# Editing a minibinder against a CHC2 zinc finger protein

The target was a CHC2 zinc finger domain-containing protein from Lachnospiraceae, possibly just one domain of it.

Target sequence: MSIFAKVKERVTAIDAFRYYGIAVNNKGMCCCPFHNDKHPSMKVDNRYHCFACGADGDVIDFVSNYFGLSIIDSVKKLNEDFFLGIEFGYDNGKTYR

The starting minibinder had 67 residues: MSLKEVFDNLMDYMERQKGKISFYEALDEIAEFIGMTKEQYEKLKKLYEKYGEEFEEEFEKYVEEEQ

A model of the two together, with the target as the first chain:
Amino acid sequence: MSIFAKVKERVTAIDAFRYYGIAVNNKGMCCCPFHNDKHPSMKVDNRYHCFACGADGDVIDFVSNYFGLSIIDSVKKLNEDFFLGIEFGYDNGKTYR
Amino acid sequence: MSLKEVFDNLMDYMERQKGKISFYEALDEIAEFIGMTKEQYEKLKKLYEKYGEEFEEEFEKYVEEEQ
Repeated sequence: MSIFAKVKERVTAIDAFRYYGIAVNNKGMCCCPFHNDKHPSMKVDNRYHCFACGADGDVIDFVSNYFGLSIIDSVKKLNEDFFLGIEFGYDNGKTYR
Repeated sequence: MSLKEVFDNLMDYMERQKGKISFYEALDEIAEFIGMTKEQYEKLKKLYEKYGEEFEEEFEKYVEEEQ
């Protein structure tokens, strides 16, 4: 199982939206953070999809686009912020030391 | 991490890039992140050099035959 799959298994898009301060209602709808949205136009569950602007992705894509991070840095951020405890090669001290 | 897991990470990473980077760029970028050994790096590189576009399909056969 890839590290990317491990992150997605543990953190849904809706979990990340709520953690980073985006209100998601009881129907899984929110105002899209990627355009000037005045109505709940984005469906969020394990993935997100904006019916107005077409923004779409999983939790890793959300962090990447919302914070302007590389895919690798987005995985690192989710691991740190959600205390996932996923060991990366460089963090284990075995790779170059 | 097994060679299969290394391969899975590499393929997933390349897919997320949507063809914007080469196999070799993806290999280099992800190697440190997942702790790829020099042996794993060189093996994947040689398999890709041999099979090119068929790399993913041929790697899956290789892993199954080693089981």

The site combined hydrophobic side chains on the target's helices, including I3, F4, I71 and I72, with charged K8, D58 and D61 and a loop carrying F88 and Y90. The binder faced it with its first two helices.

All structures and outcomes here were computed from predicted interfaces, not measured. Each candidate was made from, and compared with, the best design so far, called the reference.

## 1. F33->Y

In silico, F33->Y left affinity about unchanged. In helix 2, F33 had packed against target I3, I72, V75, K76, F88 and Y90. Tyrosine kept only I72 as the pose shifted, while binder G35 gained a backbone hydrogen bond to target F88. The lost packing did not show in the outcome, and phenylalanine stayed.

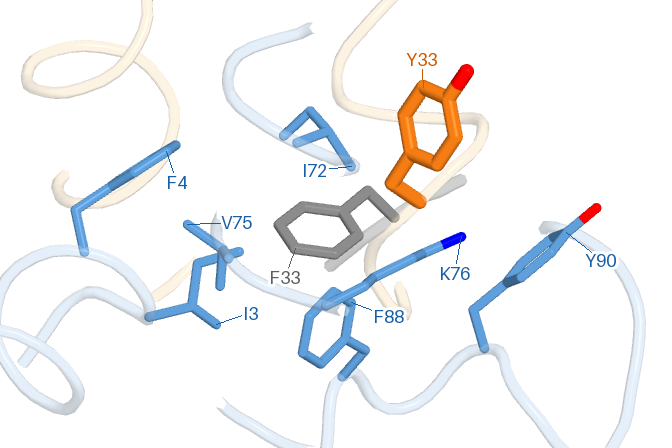
F33->Y near target I3, I72 and F88, with the old side chain gray, the new one orange and target residues blue. Throughout, dashed lines are the polar contacts of just the one model drawn; some don't hold up in repeat predictions, and the text doesn't count them.

## 2. E32->Y

With E32->Y, the predicted grip was about as tight as the reference's. Both side chains rested against target Y90. Tyrosine added a backbone hydrogen bond to it, but was not kept.

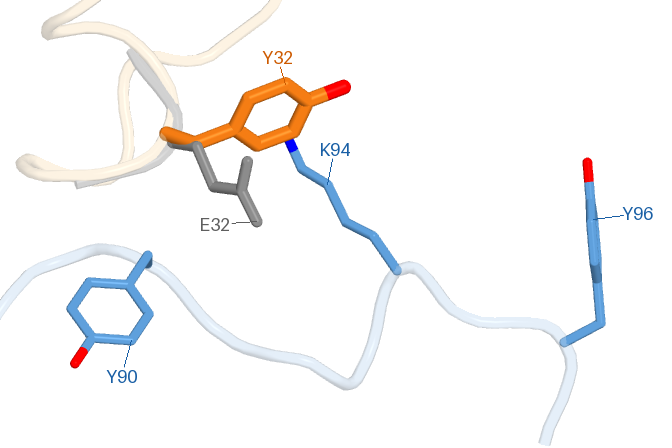
E32->Y beside target Y90, K94 and Y96.

## 3. R16->Y

R16->Y was predicted to make a better binder. In helix 1, arginine had formed salt bridges with target D58 and D61 but sat close to the like charge of K8. Tyrosine hydrogen-bonded to K8 and D58 and packed against F4, D58, I60, D61 and I71. A neutral ring with a hydroxyl plausibly suited this mix of charges and hydrophobic surface, while removing the repulsion. This became the reference.

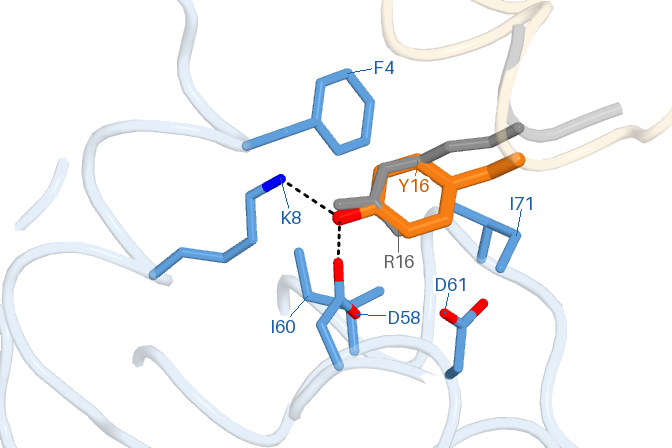
R16->Y among target F4, K8, D58, I60, D61 and I71.

## 4. E32->F

Computed affinity held steady with E32->F. In the new reference, glutamate only grazed target Y90, T95 and R97, and phenylalanine merely brushed G89 and D91. The ring apparently found nowhere to settle and was dropped.

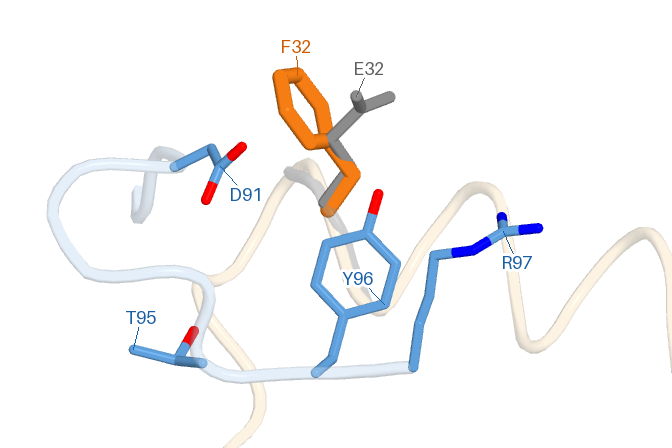
E32->F near target D91, T95, Y96 and R97.

## 5. T37->S

After T37->S, the modelled hold on the target was much the same. Neither residue at this loop position made steady target contact. Binder I34 gained packing against target I3, but the reference stood.

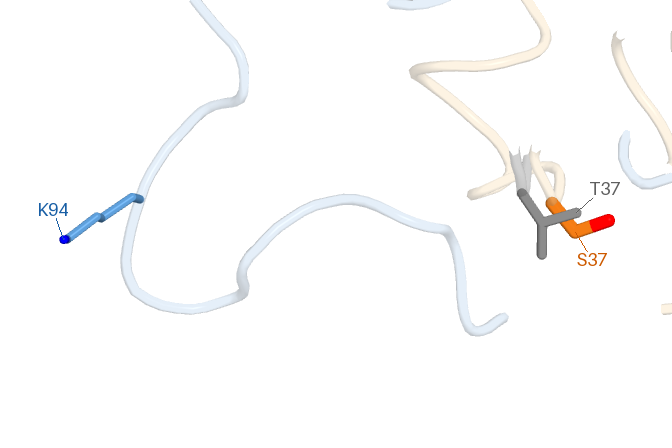
T37->S with target K94.

## 6. V6->A + I34->V + V63->A

V6->A + I34->V + V63->A gave a stronger binder in the prediction. Positions 6 and 63, in helices 1 and 4, had no steady target contact before or after. In helix 2, I34 had only skimmed target I3, G89 and Y90, whereas valine packed against I3. Smaller side chains may have let the binder seat better, though no single edit could be credited. All three were carried into the new reference.

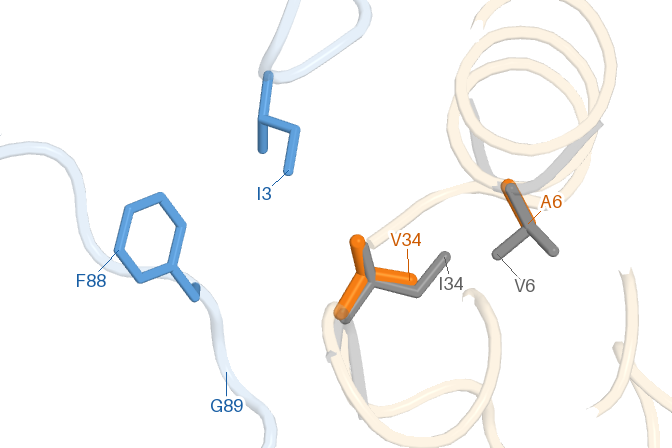
I34->V and V6->A, with target I3, F88 and G89.

## 7. K50->E

In silico, K50->E made no real difference to affinity. This helix 3 position lay away from the target with either charge, so lysine remained.

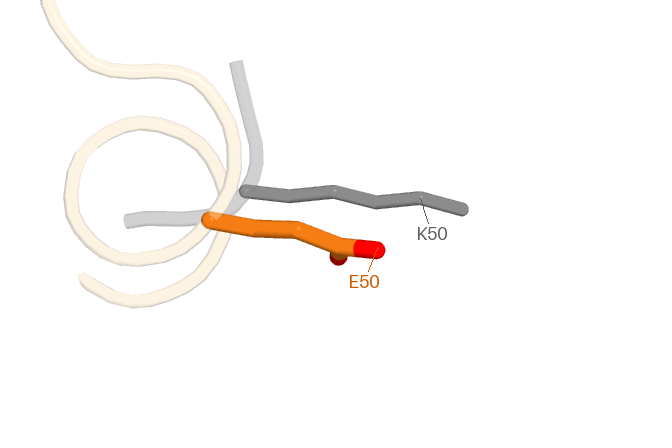
K50->E, with no target residue close enough to draw.

## 8. E5->D + E32->K + F33->M

Once E5->D + E32->K + F33->M were made, the expected grip matched the reference's. Position 5 traded a salt bridge with target K6 for a hydrogen bond to the backbone of M1, and K32 made a backbone hydrogen bond with target Y90. Methionine preserved F33's packing partners except V75, suggesting that a flexible hydrophobic chain could largely stand in for the ring. None of the edits was kept.

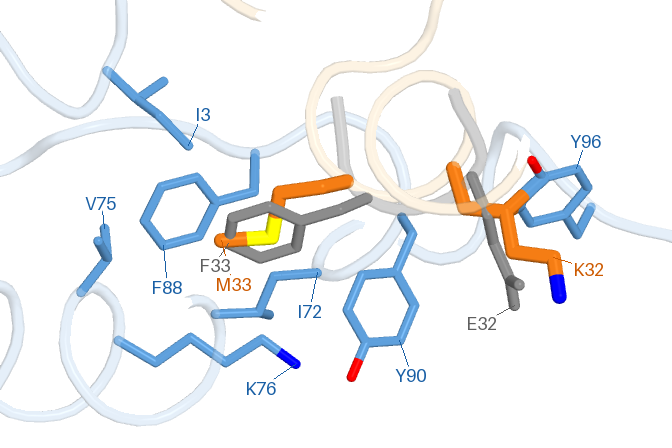
F33->M and E32->K near target I3, I72, F88 and Y90.

## 9. E32->K

E32->K alone was predicted to be neutral. Lysine lay against target Y96 in place of glutamate's faint contact with Y90. Charge seemed to matter little here, and the reference stayed.

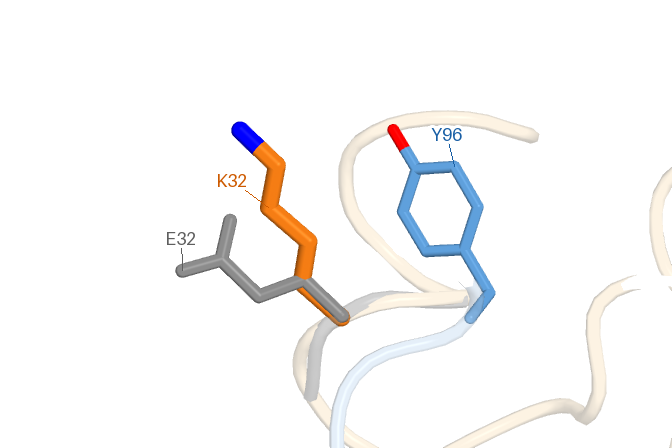
E32->K beside target Y96.

## 10. K38->V

Computed affinity was essentially unaltered by K38->V. Neither side chain at this helix 3 position touched the target steadily, and the edit was set aside.

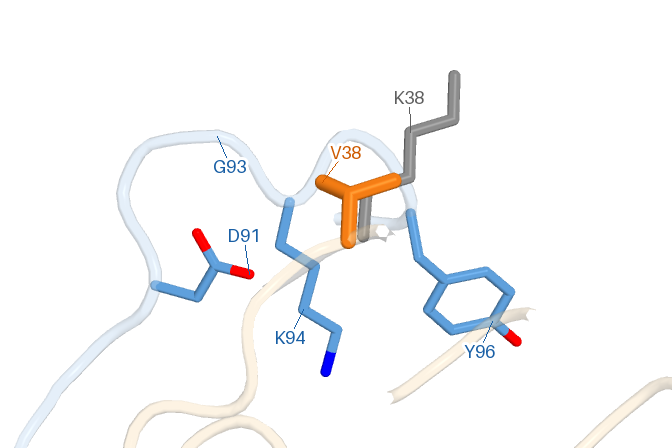
K38->V with target D91, G93, K94 and Y96.

## 11. N9->M + Y13->W + V34->Q

With N9->M + Y13->W + V34->Q, the predicted grip was far looser. In the reference, N9 hydrogen-bonded to the backbone of target I3, Y13 packed against F4, I71 and I72, and V34 touched I3. The candidate could not be placed reliably, so its contacts were unknown. Losing the amide, enlarging the ring or putting a polar group beside I3 could each have contributed. It was discarded.

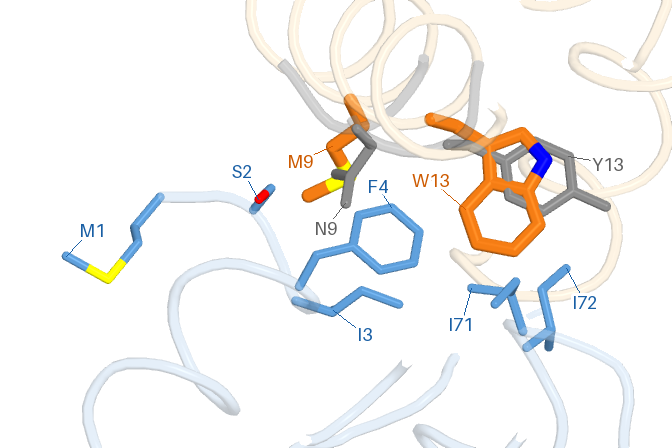
Y13->W and N9->M near target S2, I3, F4, I71 and I72.

## 12. Y16->N

Y16->N was predicted to make a weaker binder. Asparagine hydrogen-bonded to target K8, D58 and D61, and binder K18 gained a salt bridge with D61, but of tyrosine's packing only I71 remained. Polar contacts apparently could not replace the ring's coverage of F4 and I60. Tyrosine was retained.

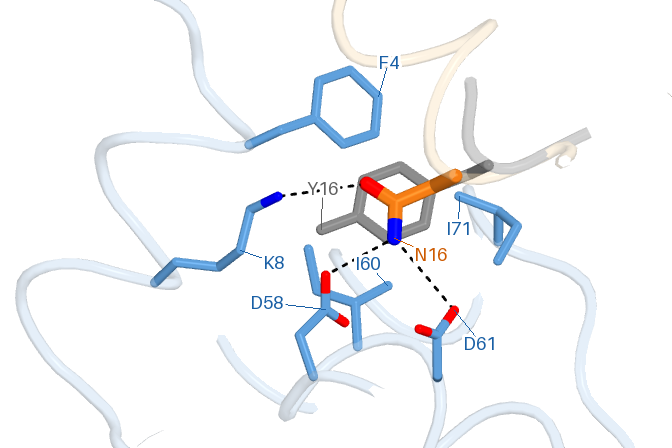
Y16->N among target F4, K8, D58, I60, D61 and I71.

## 13. Y13->F + F33->W + V34->W

In silico, Y13->F + F33->W + V34->W lowered affinity sharply. F13 kept tyrosine's partners, and W34 still touched target I3. However, W33 packed only against target I72 and F88, and binder I30 lost target F4. Neighboring tryptophans may have crowded helix 2 against the site, although the edits were not tested separately. The reference stood.

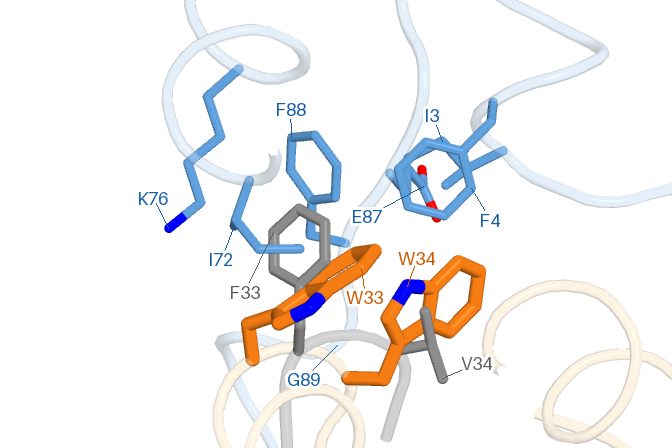
F33->W and V34->W near target I3, F4, I72 and F88.

## 14. E32->L

After E32->L, the modelled grip was about as firm as before. Leucine exchanged a glancing contact with target Y90 for equally light ones with G89, T95 and Y96. It was not adopted.

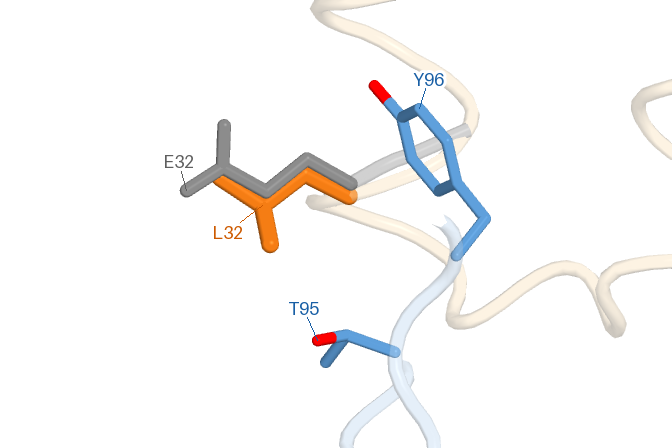
E32->L beside target T95 and Y96.

## 15. N9->M + Y16->F + Y41->R

N9->M + Y16->F + Y41->R gave a much poorer binder in the prediction, with no dependable binding arrangement. The edits removed N9's amide, the Y16 hydroxyl that had faced target K8 and D58, and the helix 3 ring that had rested on target Y96. Their separate costs were unknown, and none was kept.

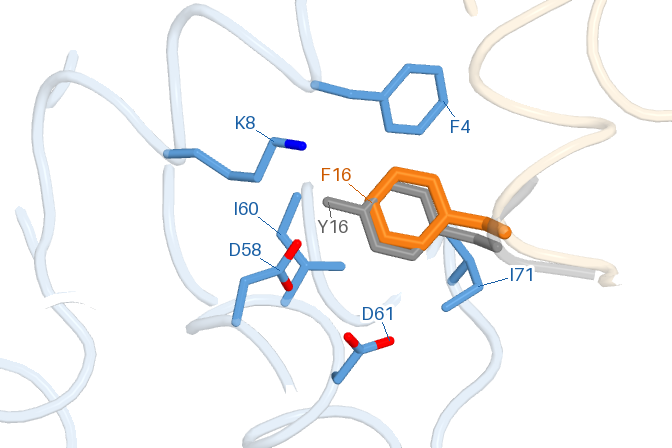
Y16->F with target F4, K8, D58, I60, D61 and I71.

## 16. N9->K + Y16->D + V34->I

Computed affinity fell steeply with N9->K + Y16->D + V34->I, and the binder's placement was again uncertain. Lysine replaced the amide that had bonded to target I3, and isoleucine restored the starting residue at 34. Aspartate removed the ring at 16 and might have been repelled by target D58 and D61. The blame could not be divided, and the reference remained.

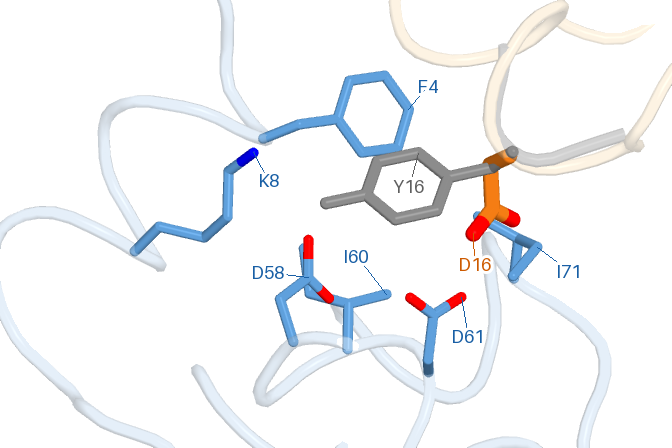
Y16->D laid onto the reference's pose, with target F4, K8, D58, I60, D61 and I71.

## What this target wants

The best design was candidate 6, carrying V6->A + R16->Y + I34->V + V63->A. It had a confidently modelled interface and was predicted to bind far better than the start.

Final sequence: MSLKEAFDNLMDYMEYQKGKISFYEALDEIAEFVGMTKEQYEKLKKLYEKYGEEFEEEFEKYAEEEQ

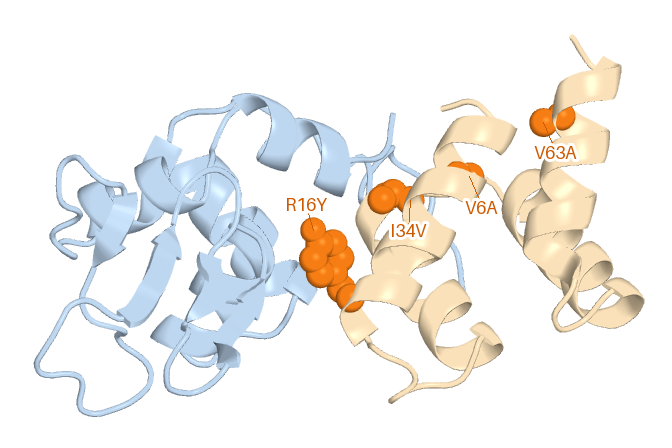
The final complex, with the target pale blue, the binder pale orange and side chains changed from the start as orange spheres.

The predictions favored tyrosine at binder position 16 over arginine or asparagine, probably because it both covered target F4, I60 and I71 and hydrogen-bonded to K8 and D58. Around it, binder D12, Y13 and I30 enclosed target F4, while N9's amide held the backbone of target I3.

On helix 2, they favored a hydrophobic residue at 33, between target I3, I72 and F88. Phenylalanine made the broadest contacts, though tyrosine and, in combination, methionine were tolerated. Small, hydrophobic valine suited 34, with the caveat that it arrived alongside two alanines. Position 32 accepted varied chemistry without gain, and edits at 37, 38 and 50 changed little.

The predictions argued against shrinking Y16 to a small polar residue and against the combination with tryptophans at 33 and 34. Every candidate that replaced N9 also fared far worse, so although each carried other edits, keeping that asparagine was the cautious choice.